# Design review: an antibody Fv against a Gillisia protein

The target is a putative signal transducing protein from Gillisia, or possibly one domain of it.

Target sequence: MNFITVFSTPNSFQIAIIRNLFDMEGIAYRIFDDVMNSAAGIAGLGNHGVRVQVSEDDYIKARYIIDKAEF

Starting Fv: VH: QVQLQQSGAEVKKPGESLKISCKGSGYNFADYWLGWVRQMPGKGLEWMGIIDLKESYIRYSPSFQGQVTISADKSISTAYMQWSSLKASDTAMYYCAREGEGDGRGGGYLGNLVFEIWGQGTMVTVSS VL: DIQMTQSPSTLSASVGDRVTITCRASQSISSFLAWYQQKPGKAPKLLIYQASTLQSGVPSRFSGSESGTEFTLTISSLQPDDFATYYCQQYDNLLLTFGQGTKLEIK

Modelled complex:
């Protein structure tokens, strides 16, 4: 189905905030940990961190919530 | 300055192929969604599709699904629209446009899916 | 599909007039609505996003409001530079749609 990335970050604190915000708003999400890129730890090699995905139907609302989040 | 520079006007015959381009400059090209908009002569704006350049995700308008192909080459900051077989009804102005900036505290480029920056347009004329 | 219906199709007005243009969504779109201005031979220009937030550099005589599924663009005192075609656009989901446009002509 149509889940797309709305945010990615290596910062676990930011992930925790996003999980709480999406839970409060009832937004279904997937947490996609890019472990191989994180495990490499070398600057310039792939994307680091965790991807947050939401459905296409929730994308705009999710994006708005992240834009207003206090990081 | 942030710009979108589109390829020049095209005069084509029905059945010919065409690929038009949209080059972004003055910003990180892959960080923003880019959309395509058609305007037939004397008519309104029609959204054709958008591309998330970071994730290579494409969404087409149902009216244009299967009619055109959106693509990009991020190494040269350029997006494309192409037709495999043009029709006279494809005669129109074609704009590319970039999404706006975010205005919150959350990340800078998580903007509204509104078209803040527009290319100058590419006029495509298809006639016998 | 979210359909956007603009009215009127054409509006004649004089410099100094207050004018309003209306856009109605076929379903709730929250505040995810933008307004654009387009002059002949030019690309559209973003005026307003989030229903009522003015884009940087847009004169304060432009304003936007919403009530339910009805959205209004207002020009408080029309200037010669404001004669153009205006479009609304919803972005409540990834299937973006424009209204059909309102042509604002000099009376």
């Amino acid at each position: 189905m149509n889940f797309i990335t709305v945010f990615s970050t290596p910062n676990s604190f930011q992930i925790a905030i996003i999980r709480n915000l999406f839970d409060m708003e009832g937004i279904a999400y997937r947490i996609f940990d890019d472990v191989m890129n994180s495990a490499a730890g070398i600057a310039g090699l792939g994307n680091h961190g965790v991807r947050v995905q939401v459905s296409e139907d929730d994308y705009i609302k999710a994006r708005y919530i992240i834009d207003k989040a206090e990081f | 300055q942030v710009q979108l520079q589109q390829s020049g006007a095209e005069v084509k015959k029905p059945g010919e192929s065409l690929k038009i381009s949209c080059k972004g400059s003055g910003y990180n090209f892959a960080d923003y969604w880019l959309g395509w908009v058609r305007q037939m002569p004397g008519k309104g704006l029609e959204w054709m599709g958008i591309i998330d350049l970071k994730e290579s995700y494409i969404r087409y308008s149902p009216s244009f699904q299967g009619q055109v192909t959106i693509s990009a080459d991020k190494s040269i900051s350029t997006a494309y629209m192409q037709w495999s077989s043009l029709k006279a009804s494809d005669t129109a102005m074609y704009y590319c446009a970039r999404e706006g900036e975010g205005d919150g505290r959350g990340g800078g480029y998580l903007g509204n899916l509104v078209f803040e920056i527009w290319g100058q347009g590419t006029m495509v004329t298809v006639s016998s | 599909d979210i359909q956007m219906t603009q009215s009127p199709s054409t509006l004649s007005a004089s410099v100094g007039d207050r004018v309003t243009i209306t856009c109605r969504a076929s379903q709730s779109i929250s505040s995810f609505l933008a307004w654009y201005q387009q002059k002949p031979g030019k690309a559209p220009k973003l005026l307003i996003y989030q229903a009522s937030t003015l884009q940087s550099g847009v004169p304060s005589r432009f304003s936007g409001s919403e009530s339910g599924t009805e959205f209004t663009l207002t020009i408080s005192s029309l200037q010669p530079d404001d004669f153009a075609t205006y479009y609304c656009q919803q972005y409540d989901n990834l299937l973006l749609t424009f209204g059909q446009g309102t042509k604002l002509e000099i009376k």

The site is mostly helical: target Glu56, Asp57, Tyr59, Ile60, Lys61, Arg63, Tyr64 and Asp67, with Ile4 and Thr5 on a strand. Numbering is sequential along each chain, and binder residues are labelled heavy or light.

All structures and binding outcomes here are computed, and none has been measured. Each candidate is made from, and compared with, the best design so far, called the template.

## CDR-H2 and the CDR3 loops

The first candidate is heavy Glu55→Ile, at a residue that rests against target Thr5. Predicted affinity falls sharply, and no reliable pose emerges. The position may need a polar or charged side chain, though the Thr5 contact alone does not explain so large a loss.

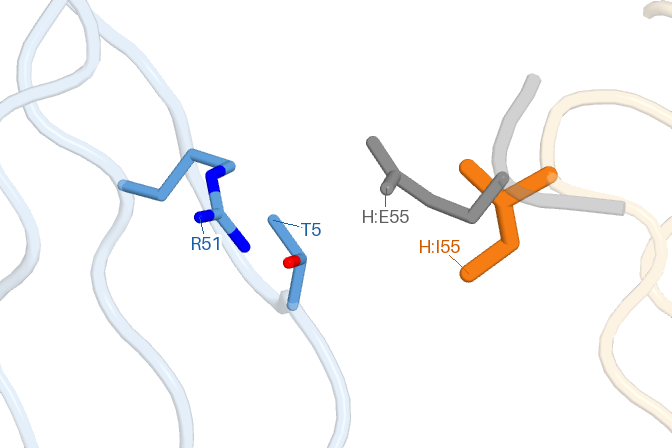
Heavy Glu55→Ile near target Thr5 and Arg51, with the old side chain gray, the new one orange and target residues blue. In every panel, a dashed line is a polar contact in that particular model; the text follows the consensus of the predictions, so the two can differ.

Heavy Gly108→Ile + heavy Leu113→Met changes a glycine with no steady contact and a leucine lying against target Tyr59, Ile60 and Arg63. This candidate is predicted to engage the target less strongly than the template. Its placement is uncertain, and the two effects cannot be separated.

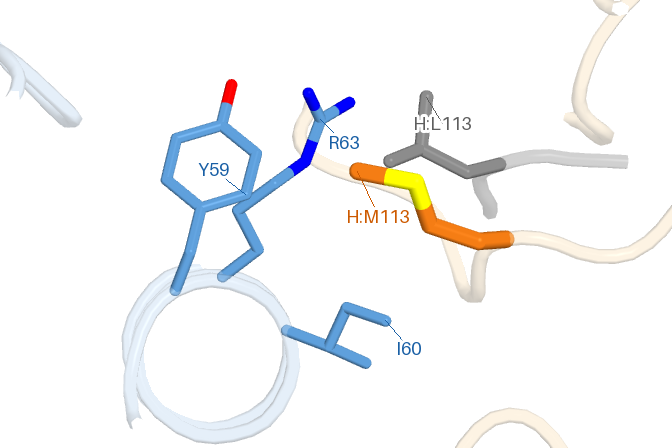
Heavy Leu113→Met with target Tyr59, Ile60 and Arg63.

In heavy Gly111→Lys + light Tyr91→Arg, the original glycine's backbone hydrogen-bonds to target Arg63, and the tyrosine grazes target Ile60. The modelled association seems to deteriorate. There is no dependable pose, but two added positive charges near target Arg63 could be unfavorable.

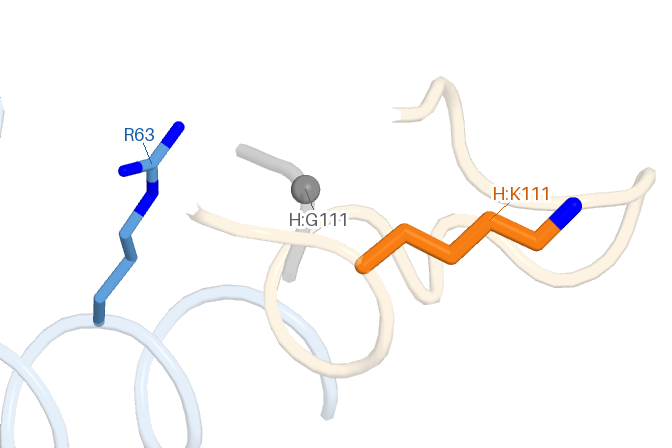
Heavy Gly111→Lys, laid onto the earlier design's pose, with target Arg63.

Heavy Arg59→Lys alters the side chain that forms a salt bridge with target Glu56. Predicted affinity rises, and this candidate becomes the template. Lysine keeps the bridge, so the contacts do not explain the gain; its smaller charged group may fit more easily.

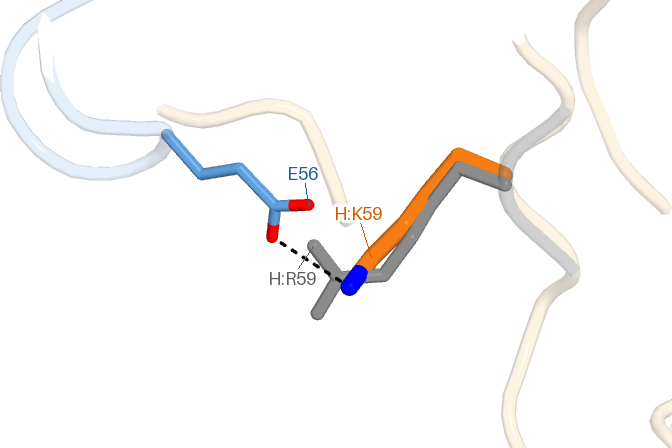
Heavy Arg59→Lys with target Glu56.

Heavy Gly111→Ser adds a small side chain where the backbone bonds to target Arg63. The candidate is expected to bind less strongly than the template. Serine only brushes that arginine, and a salt bridge from heavy Arg105 to target Glu70 is lost. The loop may depend on a backbone shape that glycine adopts most easily.

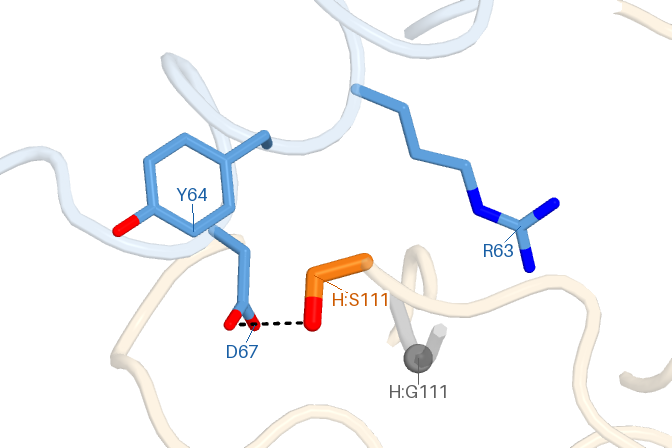
Heavy Gly111→Ser with target Arg63, Tyr64 and Asp67.

## Around target Glu56 and Tyr59

Heavy Tyr57→Leu replaces a ring that sits against target Ile4 and hydrogen-bonds to target Glu56. The computed association seems to weaken. Leucine keeps the Ile4 contact but has no hydroxyl for the bond, a likely cost. The template's salt bridge between heavy Glu55 and target Arg51 also goes.

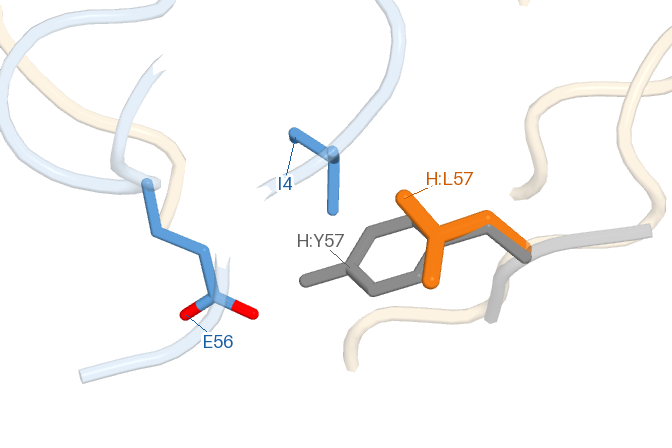
Heavy Tyr57→Leu with target Ile4 and Glu56.

Heavy Tyr57→Asn puts a short polar group at the same contact with target Ile4 and Glu56. Predicted affinity drops steeply, leaving no trustworthy pose. Together with the leucine result, this suggests that tyrosine supplies both nonpolar bulk and a hydrogen bond at a reach asparagine lacks.

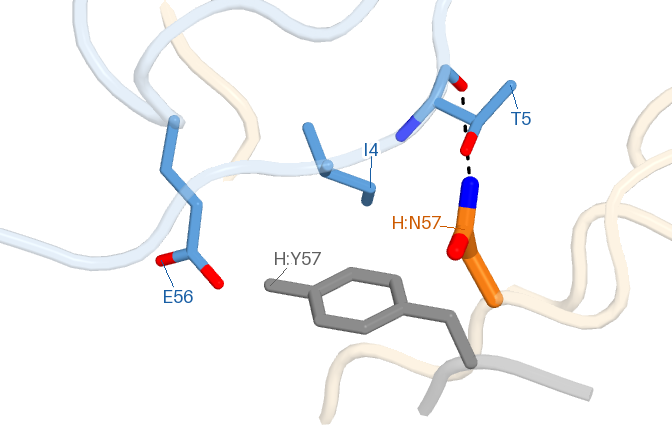
Heavy Tyr57→Asn with target Ile4, Thr5 and Glu56.

Next is heavy Asp103→Asn + light Leu94→Phe. The aspartate pairs with target Lys68 while close to the like charge of target Asp67, and the leucine meets target Glu56 and Tyr59. Modelled engagement is far weaker than the template's, with no reliable pose. A lost salt bridge or crowding by the ring could each be responsible.

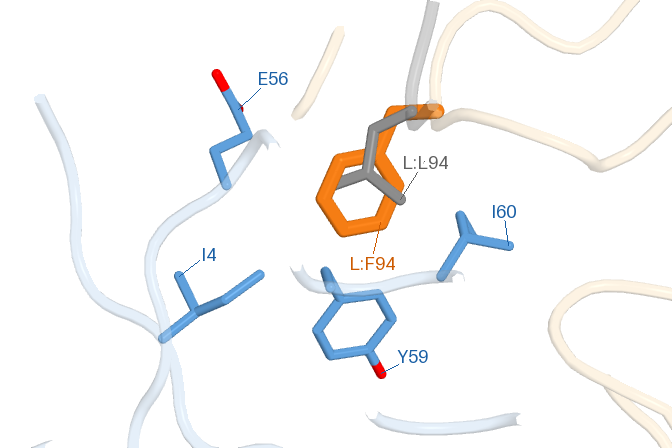
Light Leu94→Phe with target Ile4, Glu56, Tyr59 and Ile60.

Heavy Trp33→Asn + heavy Tyr109→Ile exchanges two aromatics: the tryptophan lies against target Tyr59 and hydrogen-bonds to it, while the tyrosine contacts target Phe7. The predicted association seems to deteriorate severely, and the binder cannot be placed with confidence. Loss of aromatic surface at either position is a plausible cause.

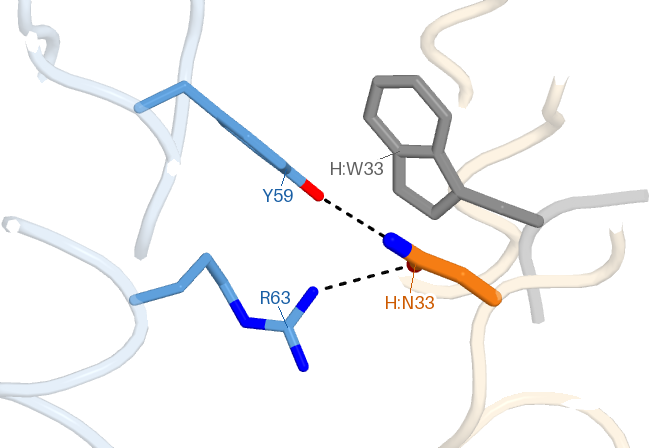
Heavy Trp33→Asn with target Tyr59 and Arg63.

## CDR-H3 along the target helix

Heavy Gly111→Gln brings a longer polar side chain to the residue whose backbone bonds to target Arg63. Computed affinity falls. Glutamine only skims target Arg63 and Asp67, and heavy Glu55 loses its bridge to target Arg51. As with serine, a side chain here seems to disturb the loop's fit.

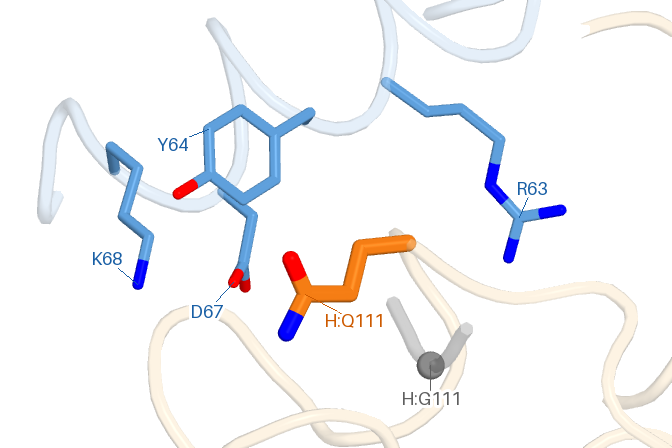
Heavy Gly111→Gln, with the old binder laid onto the new pose, beside target Arg63, Tyr64, Asp67 and Lys68.

Heavy Glu101→Leu changes a residue with no steady target contact. The candidate is predicted to engage more strongly and becomes the template. Leucine makes no steady contact either, but the pose shifts: heavy Tyr109 settles against target Asp67, and the backbones of heavy Leu110 and Gly111 hydrogen-bond to it. Heavy Asp103 is no longer close to that like charge, while its bridge to target Lys68 is lost, as is the one from heavy Glu99 to target Arg63. The benefit appears indirect, perhaps because a less negative loop sits better beside target Asp67.

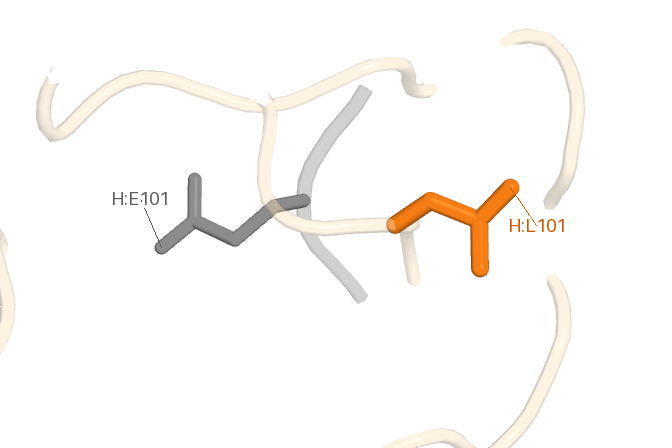
Heavy Glu101→Leu, with no target residue close enough to be drawn.

Heavy Leu110→Val shortens a residue that leans on target Arg63 and bonds through its backbone to target Asp67. The modelled association seems to worsen greatly. Valine keeps only glancing contact with both, probably because its shorter, β-branched side chain loses reach and constrains the backbone.

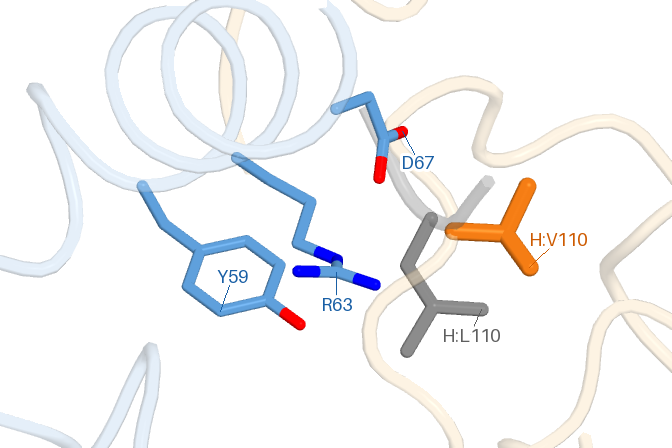
Heavy Leu110→Val with target Tyr59, Arg63 and Asp67.

Heavy Tyr109→Phe + heavy Gly111→Asn alters two partners of target Asp67, the first through packing and the second through a backbone hydrogen bond. Predicted affinity falls far below the template's, without a dependable pose. This fits a preference for glycine at heavy 111, although the missing hydroxyl may also matter.

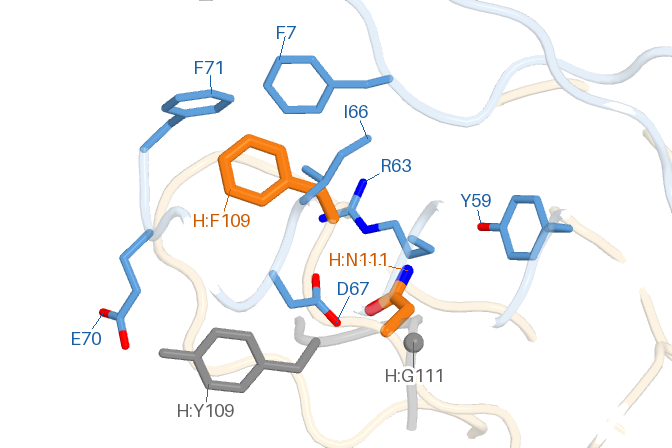
Heavy Tyr109→Phe + heavy Gly111→Asn, laid onto the earlier design's pose, with target residues including Phe7, Arg63, Ile66 and Asp67.

## The light chain loops

Light Asp92→Leu replaces a residue in marginal contact with target Asp57 and Ile60. The candidate is expected to engage far less strongly than the template, and its pose is unresolved. Such faint contacts do not explain the loss; the aspartate may help shape its own loop.

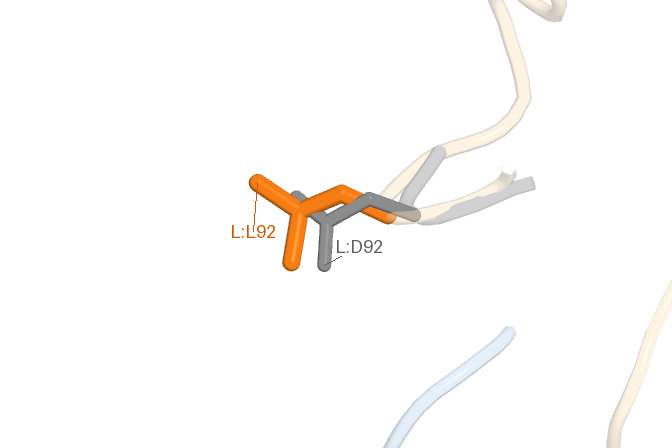
Light Asp92→Leu, with no target residue near enough to be drawn.

In heavy Asn112→Ser + light Phe32→Ala, the original asparagine grazes target Tyr64 and Asp67, and the phenylalanine covers target Ile60 and Tyr64. The computed association seems to deteriorate. Neither new residue holds a steady contact, light Gln50 leaves target Tyr64, and heavy Leu110 moves from target Arg63 to Tyr64, Asp67 and Lys68. Losing the ring from a nonpolar patch may contribute, but neither replacement is tested alone.

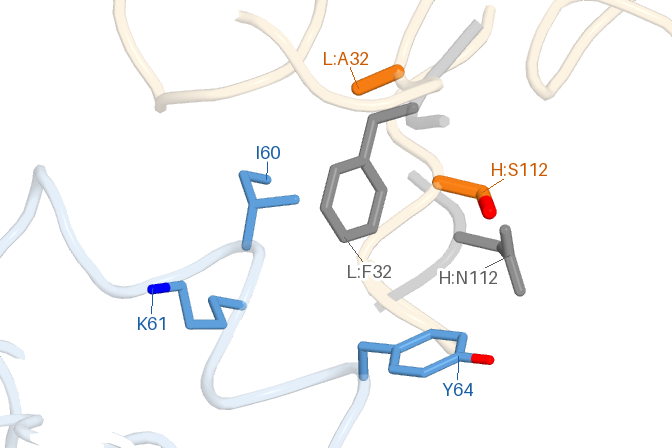
Light Phe32→Ala + heavy Asn112→Ser with target Ile60, Lys61 and Tyr64.

## The heavy chain at the target's strand and helix

Heavy Asp52→Trp places a large ring at a position with no steady target contact. Predicted affinity falls. The tryptophan reaches target Ile4 and Thr5, and heavy Glu55 gains a hydrogen bond to that threonine, but heavy Leu110 comes off target Arg63. The added contact at the strand may compromise the fit along the helix.

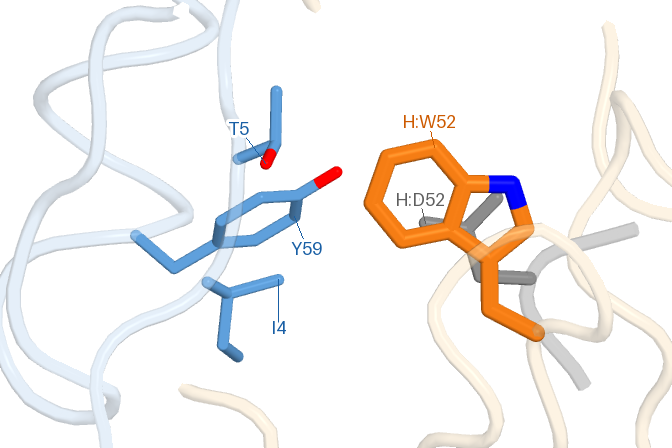
Heavy Asp52→Trp with target Ile4, Thr5 and Tyr59.

Heavy Gly108→Ile + heavy Leu113→Met returns on the current template, where the glycine skims target Arg63 and Asp67 and the leucine rests on target Ile60. The candidate is predicted to engage more strongly and becomes the template. Isoleucine still only skims its neighbors, while methionine spans target Tyr59 and Ile60. Its flexible side chain may suit the shifted pose, though neither replacement can be credited alone. The same pair lowers predicted affinity in the starting design, so its effect depends on the background.

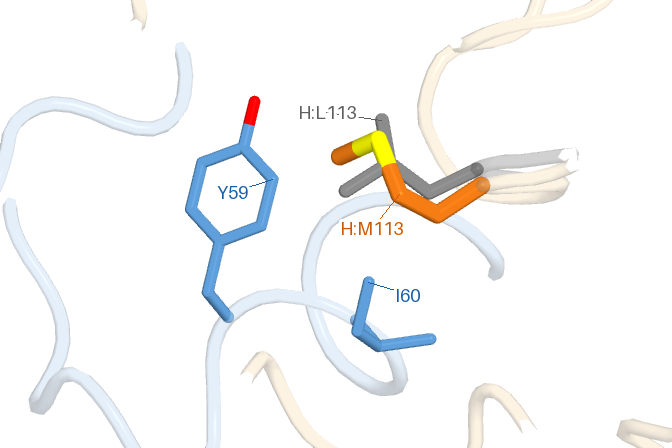
Heavy Leu113→Met with target Tyr59 and Ile60.

## The whole interface

The best design carries heavy Arg59→Lys + heavy Glu101→Leu + heavy Gly108→Ile + heavy Leu113→Met. Its predicted binding is far better than the starting design's, and its interface is modelled with moderate confidence.

Final Fv: VH: QVQLQQSGAEVKKPGESLKISCKGSGYNFADYWLGWVRQMPGKGLEWMGIIDLKESYIKYSPSFQGQVTISADKSISTAYMQWSSLKASDTAMYYCAREGLGDGRGGIYLGNMVFEIWGQGTMVTVSS VL: DIQMTQSPSTLSASVGDRVTITCRASQSISSFLAWYQQKPGKAPKLLIYQASTLQSGVPSRFSGSESGTEFTLTISSLQPDDFATYYCQQYDNLLLTFGQGTKLEIK

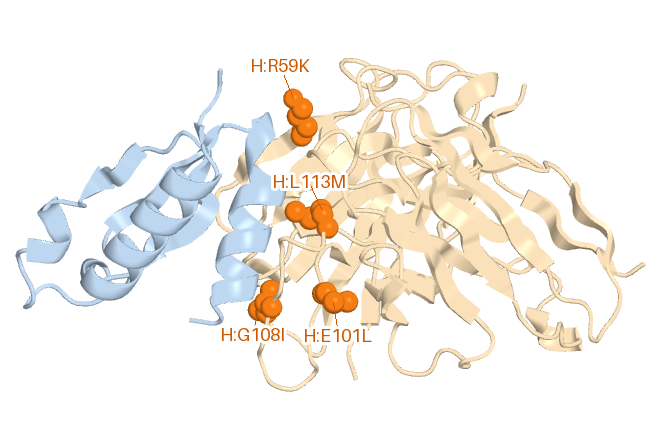
The final complex, with the target pale blue, the binder pale orange and side chains that differ from the start as orange spheres.

The predictions favor aromatic and nonpolar cover over target Tyr59, Ile60 and Tyr64, supplied by heavy Trp33, heavy Met113, light Phe32 and light Leu94, with light Gln50 alongside. At target Glu56 they favor lysine at heavy 59 and tyrosine at heavy 57, which also reaches target Ile4. Around target Arg63 and Asp67, they favor packing by heavy Tyr109 and Leu110 and backbone hydrogen bonds from heavy Leu110 and Gly111, with leucine preferred to glutamate at heavy 101.

They disfavor adding a side chain at heavy 111, shortening heavy Tyr57 or Leu110, and putting the tested hydrophobic residues in place of heavy Asp52, heavy Glu55 or light Asp92. Added contacts alone do not ensure better predicted binding, and a rejected replacement can merit another test once the pose has shifted.